# Designing a minibinder against ammonia monooxygenase

The target is ammonia monooxygenase: MPKVNFCNNNKSLLFDCPGCKYPHKVNVEAFEDQPVWQYNGNADSPTISPSIRVKWDEGDDHRQCCCHSFVTDGKIQFLNDCTHALAGQTVELPDWSCL

The starting binder is: DRLLELIEKVLPYLSPEERDILIKMYNMFDGKDRESMYRVLKTFYEEGDREFLDIMLERYRKVLEAKENAQ

Computed backbone of the complex, before any changes:
């Protein structure tokens, strides 16, 4: 089962982040002035480089949140600066569900 | 409730079916799931990413269908 989904005319990948409970999107081809990642072409065991850092705010108080990770061979390694419960852990990426 | 305010701003861009899906998911979601919904809608409203919204609405539809089948 694939762990990534293409979007944006195949210029971008989506995958489910088990730490954030939100899909991350990374560009794998040039799109505007946005960063571009390398992708190994294996949807069942994706490697995406370099690291992925996503920042957002939560709640009415705008609490600052961060997810910082490496995706290698279908696993996601969370760095210690993540603000979610899986900080510092490595887990298998979930399958991208059509459901 | 900033999520509800954003929902109201996004509703004019949605079909009646899509509106129904969104409202049902809002009532069903709590905590982290509502924050995830907020990020989806914000991306559409501020950046115009309708494709991502369509992907997430389809996932929401399937969640509702699974819930109804599980009774």
């Amino acid at each position: 089962m694939p762990k990534v989904n293409f979007c944006n005319n195949n210029k971008s990948l989506l995958f489910d982040c088990p730490g954030c409970k939100y899909p991350h999107k990374v560009n794998v081809e040039a799109f505007e002035d946005q960063p571009v990642w390398q992708y190994n072409g294996n949807a069942d065991s994706p490697t995406i480089s370099p690291s992925i850092r996503v920042k957002w705010d939560e709640g009415d108080d705008h609490r600052q949140c961060c997810c910082h990770s490496f995706v290698t061979d279908g696993k996601i390694q969370f760095l210690n600066d993540c603000t979610h419960a899986l900080a510092g852990q490595t887990v298998e990426l979930p399958d991208w569900s059509c459901l | 409730d900033r999520l509800l305010e954003l929902i109201e701003k996004v509703l004019p861009y949605l079909s009646p079916e899509e509106r129904d899906i969104l409202i049902k998911m809002y009532n069903m979601f709590d905590g982290k799931d509502r924050e995830s919904m907020y990020r989806v809608l914000k991306t559409f409203y501020e950046e115009g990413d309708r494709e991502f919204l369509d992907i997430m609405l389809e996932r929401y539809r399937k969640v509702l269908e699974a819930k109804e089948n599980a009774q």

Every structure and every verdict on binding here comes from computation, not measurement.

## Helix 3 and its neighbours

Changing D to E at position 33 and S to N at position 36 likely makes the binder tighter than the starting design. In helix 3, binder N36 keeps serine's hydrogen bond to the backbone of target K21 and also rests against target Y22. Elsewhere, binder E47 gains a salt bridge to target K25, while binder K42 loses one to target D57. Position 33 makes no lasting contact either way, so asparagine's longer reach is the likelier explanation, though neither mutation is tested alone. This candidate becomes the incumbent, the design on which further mutations are made.

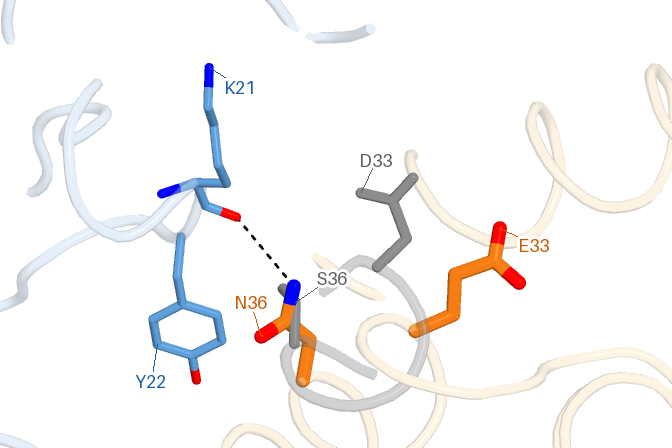
S to N at position 36 and D to E at position 33, with target K21 and Y22; old side chains are gray, new ones orange and target residues blue. The close-ups each come from a single predicted structure, whose polar contacts are dashed; the text counts only contacts that most of the models share.

N to T at position 36 with F to L at position 52: a far worse binder in prediction. Threonine keeps the backbone hydrogen bond but gives up the packing against target Y22. In helix 4, binder F52 lies against target C7, L14 and K25, whereas leucine meets target P23 instead. A broad ring may cover this largely nonpolar patch better, but either mutation could be responsible.

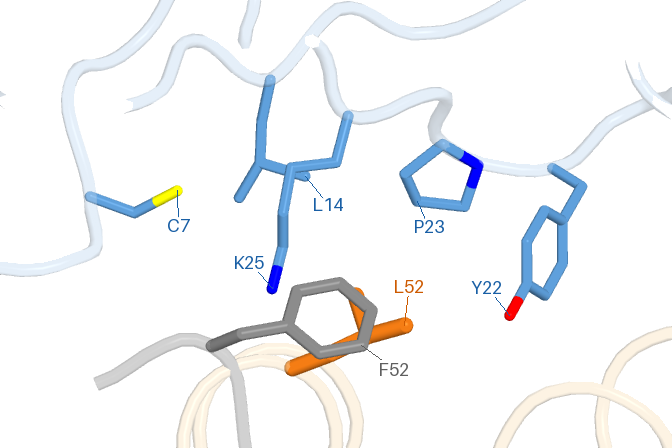
F to L at position 52, with target C7, L14, Y22, P23 and K25.

Swapping R to N at position 39 and T to R at position 43 is expected to leave a much weaker binder. Binder R39 lies against target Y22 and W56, aromatic residues that suit arginine's long chain and flat end. Binder T43 only grazes target Y22 and K25, and an arginine there could repel the lysine. The candidate cannot be placed reliably on the target, so these explanations rest on the old contacts.

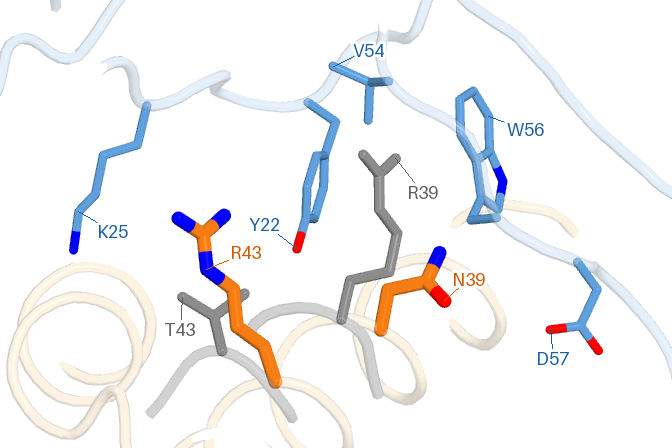
R to N at position 39 and T to R at position 43, with target Y22, K25 and W56.

By the model's reckoning, the candidate with R to E at position 39 and I to K at position 55 is far weaker than the incumbent. No dependable complex emerges. Besides removing the arginine, it puts a charge where binder I55 lightly brushes a mostly hydrophobic surface that includes target F6, L14 and W96. Burying lysine there would plausibly be costly.

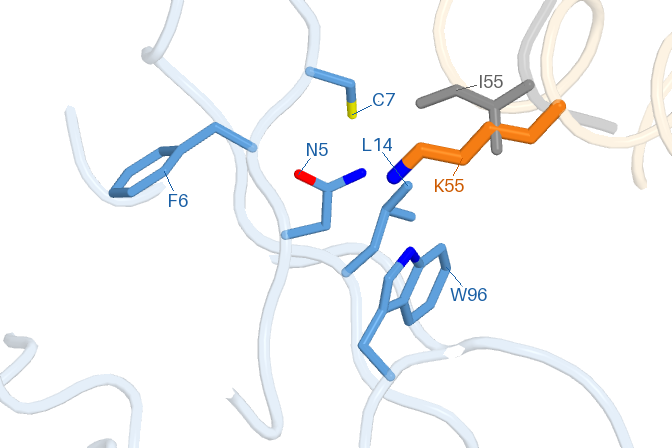
I to K at position 55, laid onto the earlier design's pose, with target N5, F6, C7, L14 and W96.

Changing K to S at position 32 and R to Y at position 39 likely makes the binder much looser. Serine loses the salt bridge to target E58. Tyrosine does not take over the packing against target Y22 and W56, and merely skims target K25. Binder R2 also loses its bonds to target D57. An aromatic ring thus appears to be no automatic substitute for arginine, even beside other rings.

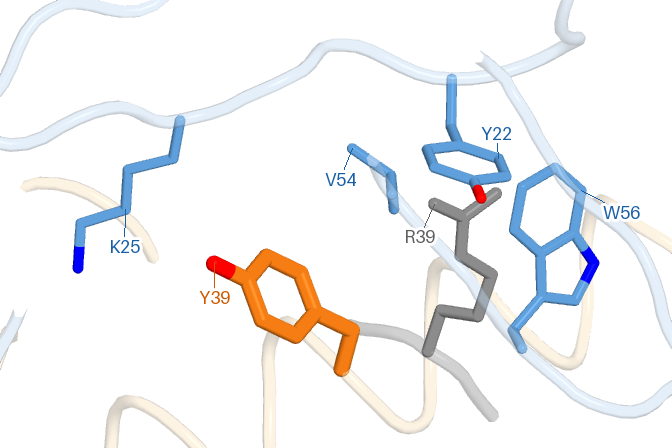
R to Y at position 39, with target Y22, K25, V54 and W56.

E to D at position 35 with N to K at position 69: a better predicted binder. Aspartate preserves the packing against target E58 and the hydrogen bond to the backbone of target G59, although its charge now sits close to that of E58. Position 69, in helix 4, has no steady partner before or after. Binder K32 gains a hydrogen bond to the backbone of target C20, while binder R2 loses one to that of target D57. These mixed changes do not clearly explain the gain. Both mutations enter the incumbent.

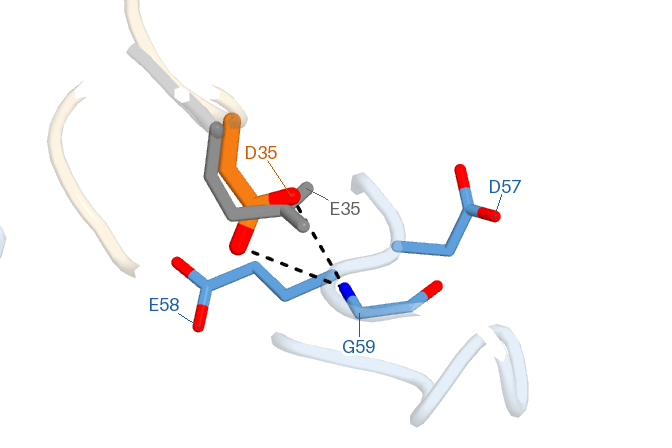
E to D at position 35, with target D57, E58 and G59.

## Helix 4 and the loop before it

Swapping N to K at position 36 and R to V at position 59 is predicted to weaken binding greatly. In the incumbent, R59 forms a salt bridge with target D16, lies against target W96 and L99, and hydrogen-bonds to the backbone of target S97. Valine has neither that charge nor that reach, and lysine may fit poorly where binder N36 meets target Y22. The candidate's own placement is uncertain.

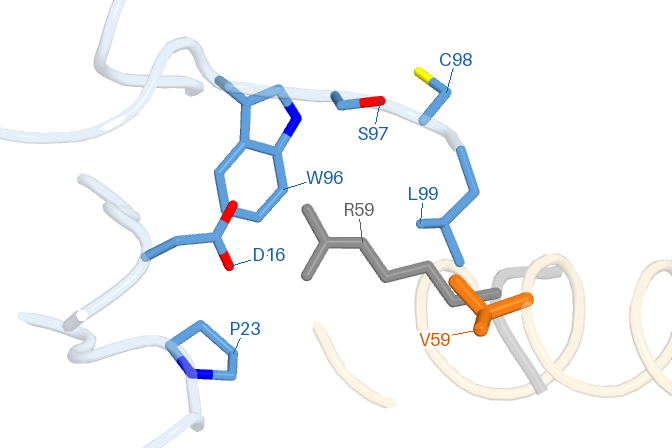
R to V at position 59, laid onto the earlier design's pose, with target D16, W96, S97 and L99.

As modelled, the candidate with E to A at position 33 and L to F at position 53 binds about as well as the incumbent. Neither position engages the target steadily, before or after, which may explain the tolerance despite some shifting contacts elsewhere. The mutations are not kept.

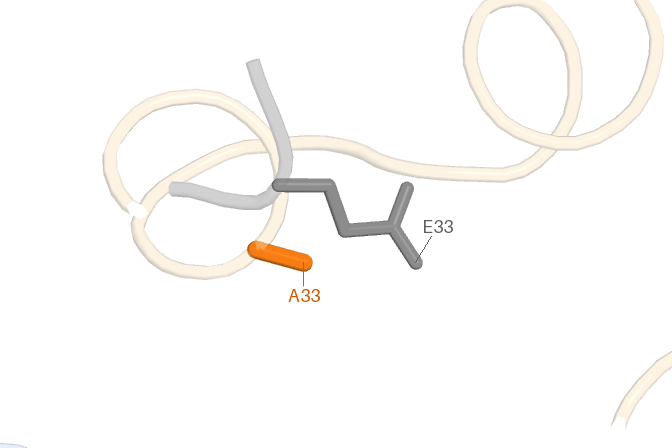
E to A at position 33, with no target residue near enough to draw.

Changing R to K at position 2 and D to L at position 49 likely makes the binder far looser. In helix 1, lysine keeps the positive charge yet loses the salt bridge to target D57. In the loop, leucine still touches target N8 and K25 but lacks aspartate's hydrogen bond to the N8 backbone and its salt bridge to K25. Binder E47 loses its bridge to that lysine too. New packing elsewhere seems unable to repay these polar losses.

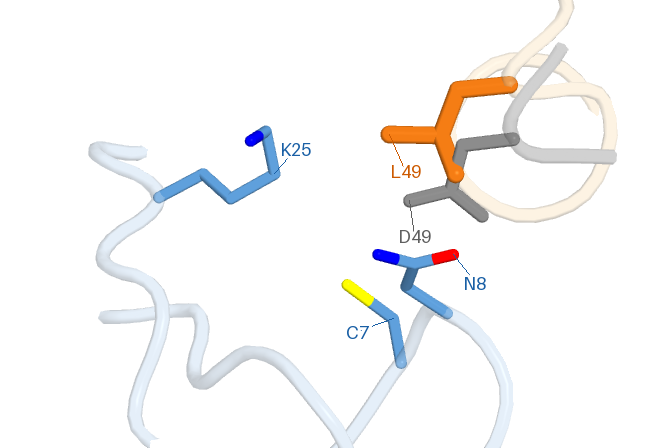
D to L at position 49, with target C7, N8 and K25.

N to M at position 36 with R to Y at position 59: much worse computed binding, with no trustworthy arrangement of the complex. Methionine replaces a compact amide beside target Y22 with a longer, nonpolar chain. Tyrosine could in principle lie against target W96, but it cannot form a salt bridge with target D16. Positions 36 and 59 again change together, so their effects remain entangled.

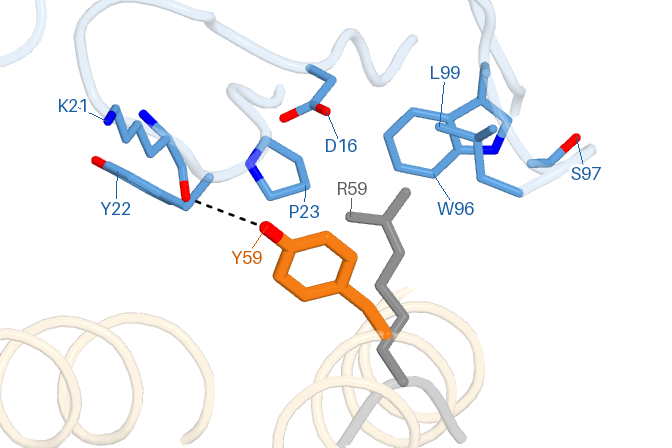
R to Y at position 59, with target D16, P23, W96 and L99.

Swapping R to L at position 39 and D to Q at position 49 is expected to leave a far weaker binder. Its contacts cannot be assigned with confidence. Leucine may be too short to span target Y22 and W56, and glutamine, though able to hydrogen-bond, offers target K25 no opposite charge.

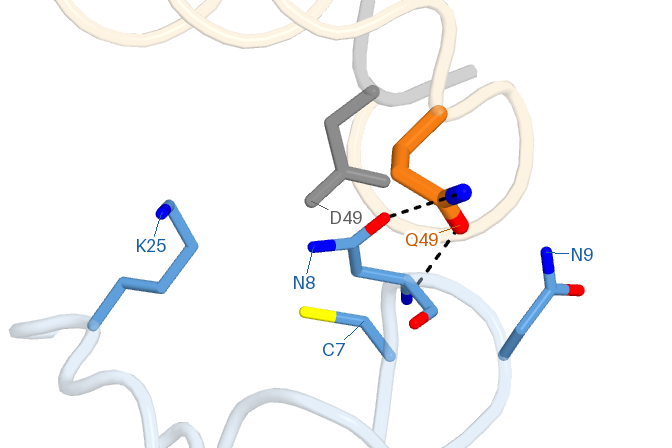
D to Q at position 49, with target C7, N8, N9 and K25.

The model rates the candidate with K to R at position 32 and D to H at position 49 much weaker than the incumbent. Arginine gives up lysine's bonds to target C20 and E58 and sits near the like charge of target K21. Histidine hydrogen-bonds to target K25 and E32 and touches target F31, but the salt bridge to K25 and the bond to the target N8 backbone disappear. The new partners apparently do not make up for the old.

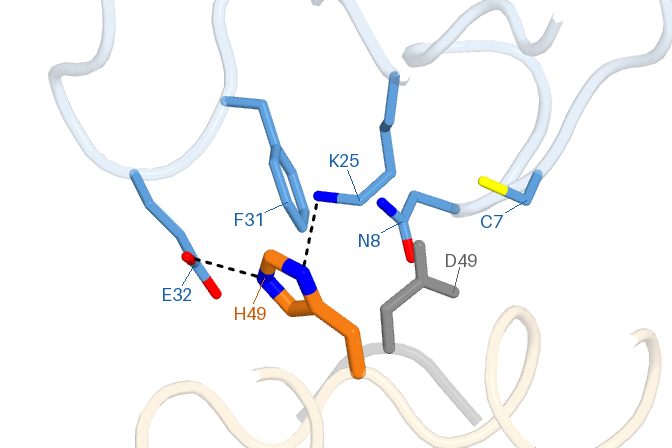
D to H at position 49, with target N8, K25, F31 and E32.

Changing D to P at position 49 and E to R at position 51 likely loosens binding greatly, and the binder finds no convincing seat on the target. Binder E51, early in helix 4, touches target C7 and hydrogen-bonds to the backbone of target N8 and N9. A carboxylate accepts hydrogen bonds from backbone NH groups, which arginine's side chain cannot do. Proline also removes the charge facing target K25 and may distort the binder's loop.

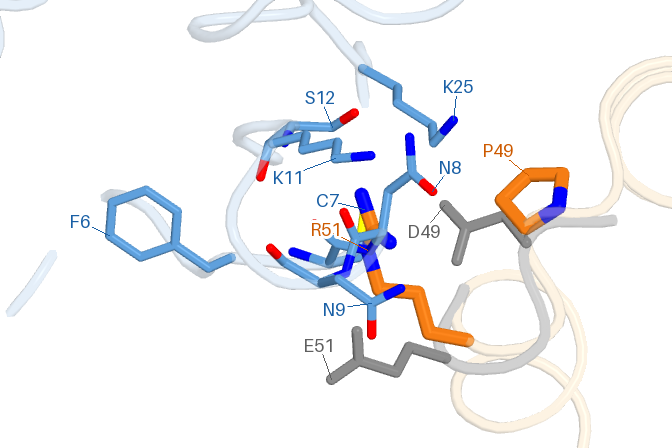
E to R at position 51 and D to P at position 49, laid onto the earlier design's pose, with target C7, N8, N9 and K25.

## The surface around target N8, Y22 and K25

V to L at position 40 with E to D at position 51: a better binder, by prediction. Binder L40 retains a backbone hydrogen bond to target Y22, though valine's packing there is lost. Binder D51 preserves the contacts with target C7, N8 and N9 using a shorter chain. Meanwhile, binder I55 settles against target L14, and binder R2 gains a hydrogen bond to target H62. The pair may improve the overall fit, and both mutations join the incumbent.

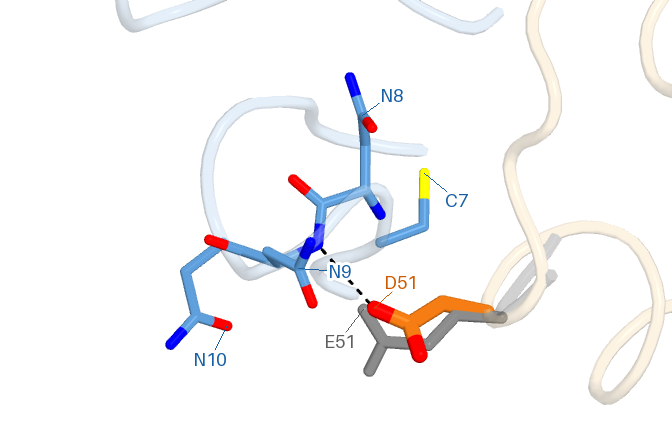
E to D at position 51, with target C7, N8, N9 and N10.

Swapping Y to F at position 38 and T to H at position 43 is predicted to leave a weaker binder. In helix 3, position 38 still has no stable contact and position 43 still only grazes target K25, so local contacts do not explain the decline. The effect may be indirect, since binder R2, K32 and D35 each lose a hydrogen bond, although R2 finds others.

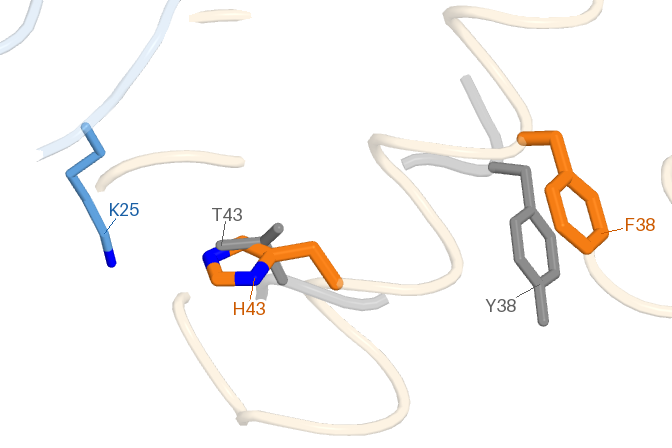
T to H at position 43 and Y to F at position 38, with target K25.

By the model's reckoning, the candidate with D to N at position 49 and F to D at position 52 binds far more weakly than the incumbent. Its position on the target is unresolved. Asparagine keeps aspartate's shape without the charge that pairs with target K25, while the new aspartate replaces a ring facing target C7 and L14. Both are plausible penalties.

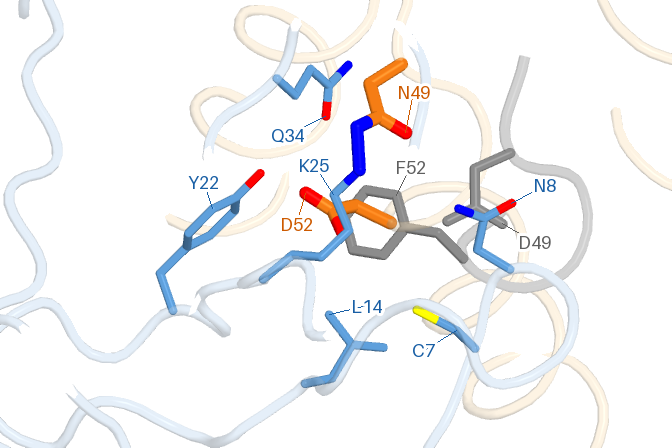
F to D at position 52 and D to N at position 49, with target C7, N8, L14 and K25.

## The whole interface

The best design carries E33, D35, N36, L40, D51 and K69. It is predicted to bind far better than the start, and its interface is modelled with confidence.

Its sequence is: DRLLELIEKVLPYLSPEERDILIKMYNMFDGKERDNMYRLLKTFYEEGDRDFLDIMLERYRKVLEAKEKAQ

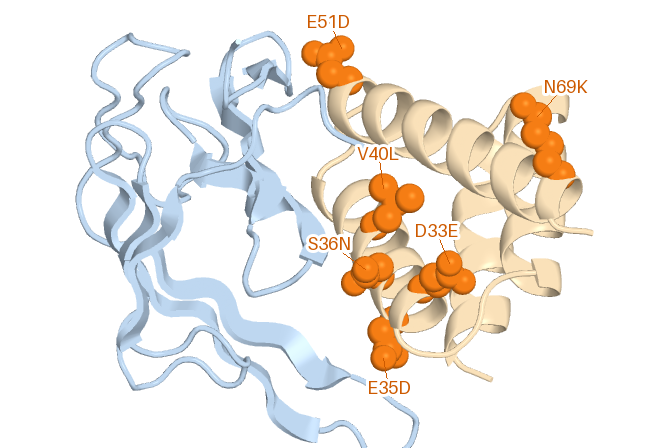
The final complex, with the target pale blue, the binder pale orange and side chains that differ from the start as orange spheres.

The predictions favor a binder that combines nonpolar packing with well-placed charges. For packing, they favor arginine at 39 against target Y22 and W56, phenylalanine at 52 and isoleucine at 55 around target L14, and asparagine at 36 beside target K21 and Y22. Leucine at 40 bonds through its backbone to target Y22, and methionine at 56, never varied, covers target P23.

For charge, they favor aspartate at 49 facing target K25, supported by binder E47, and a short acid at 51 for the backbone of target N8 and N9. Binder R2, K32 and R59 pair with target D57, E58 and D16, respectively.

Because the mutations come in pairs, each single-position preference is an inference. Still, every candidate that replaces binder R39 or D49 fares far worse in prediction. The predictions favor keeping both and making modest changes nearby, while avoiding charges at 52 and 55, the loss of salt bridges, and even lysine–arginine exchanges at 2 and 32.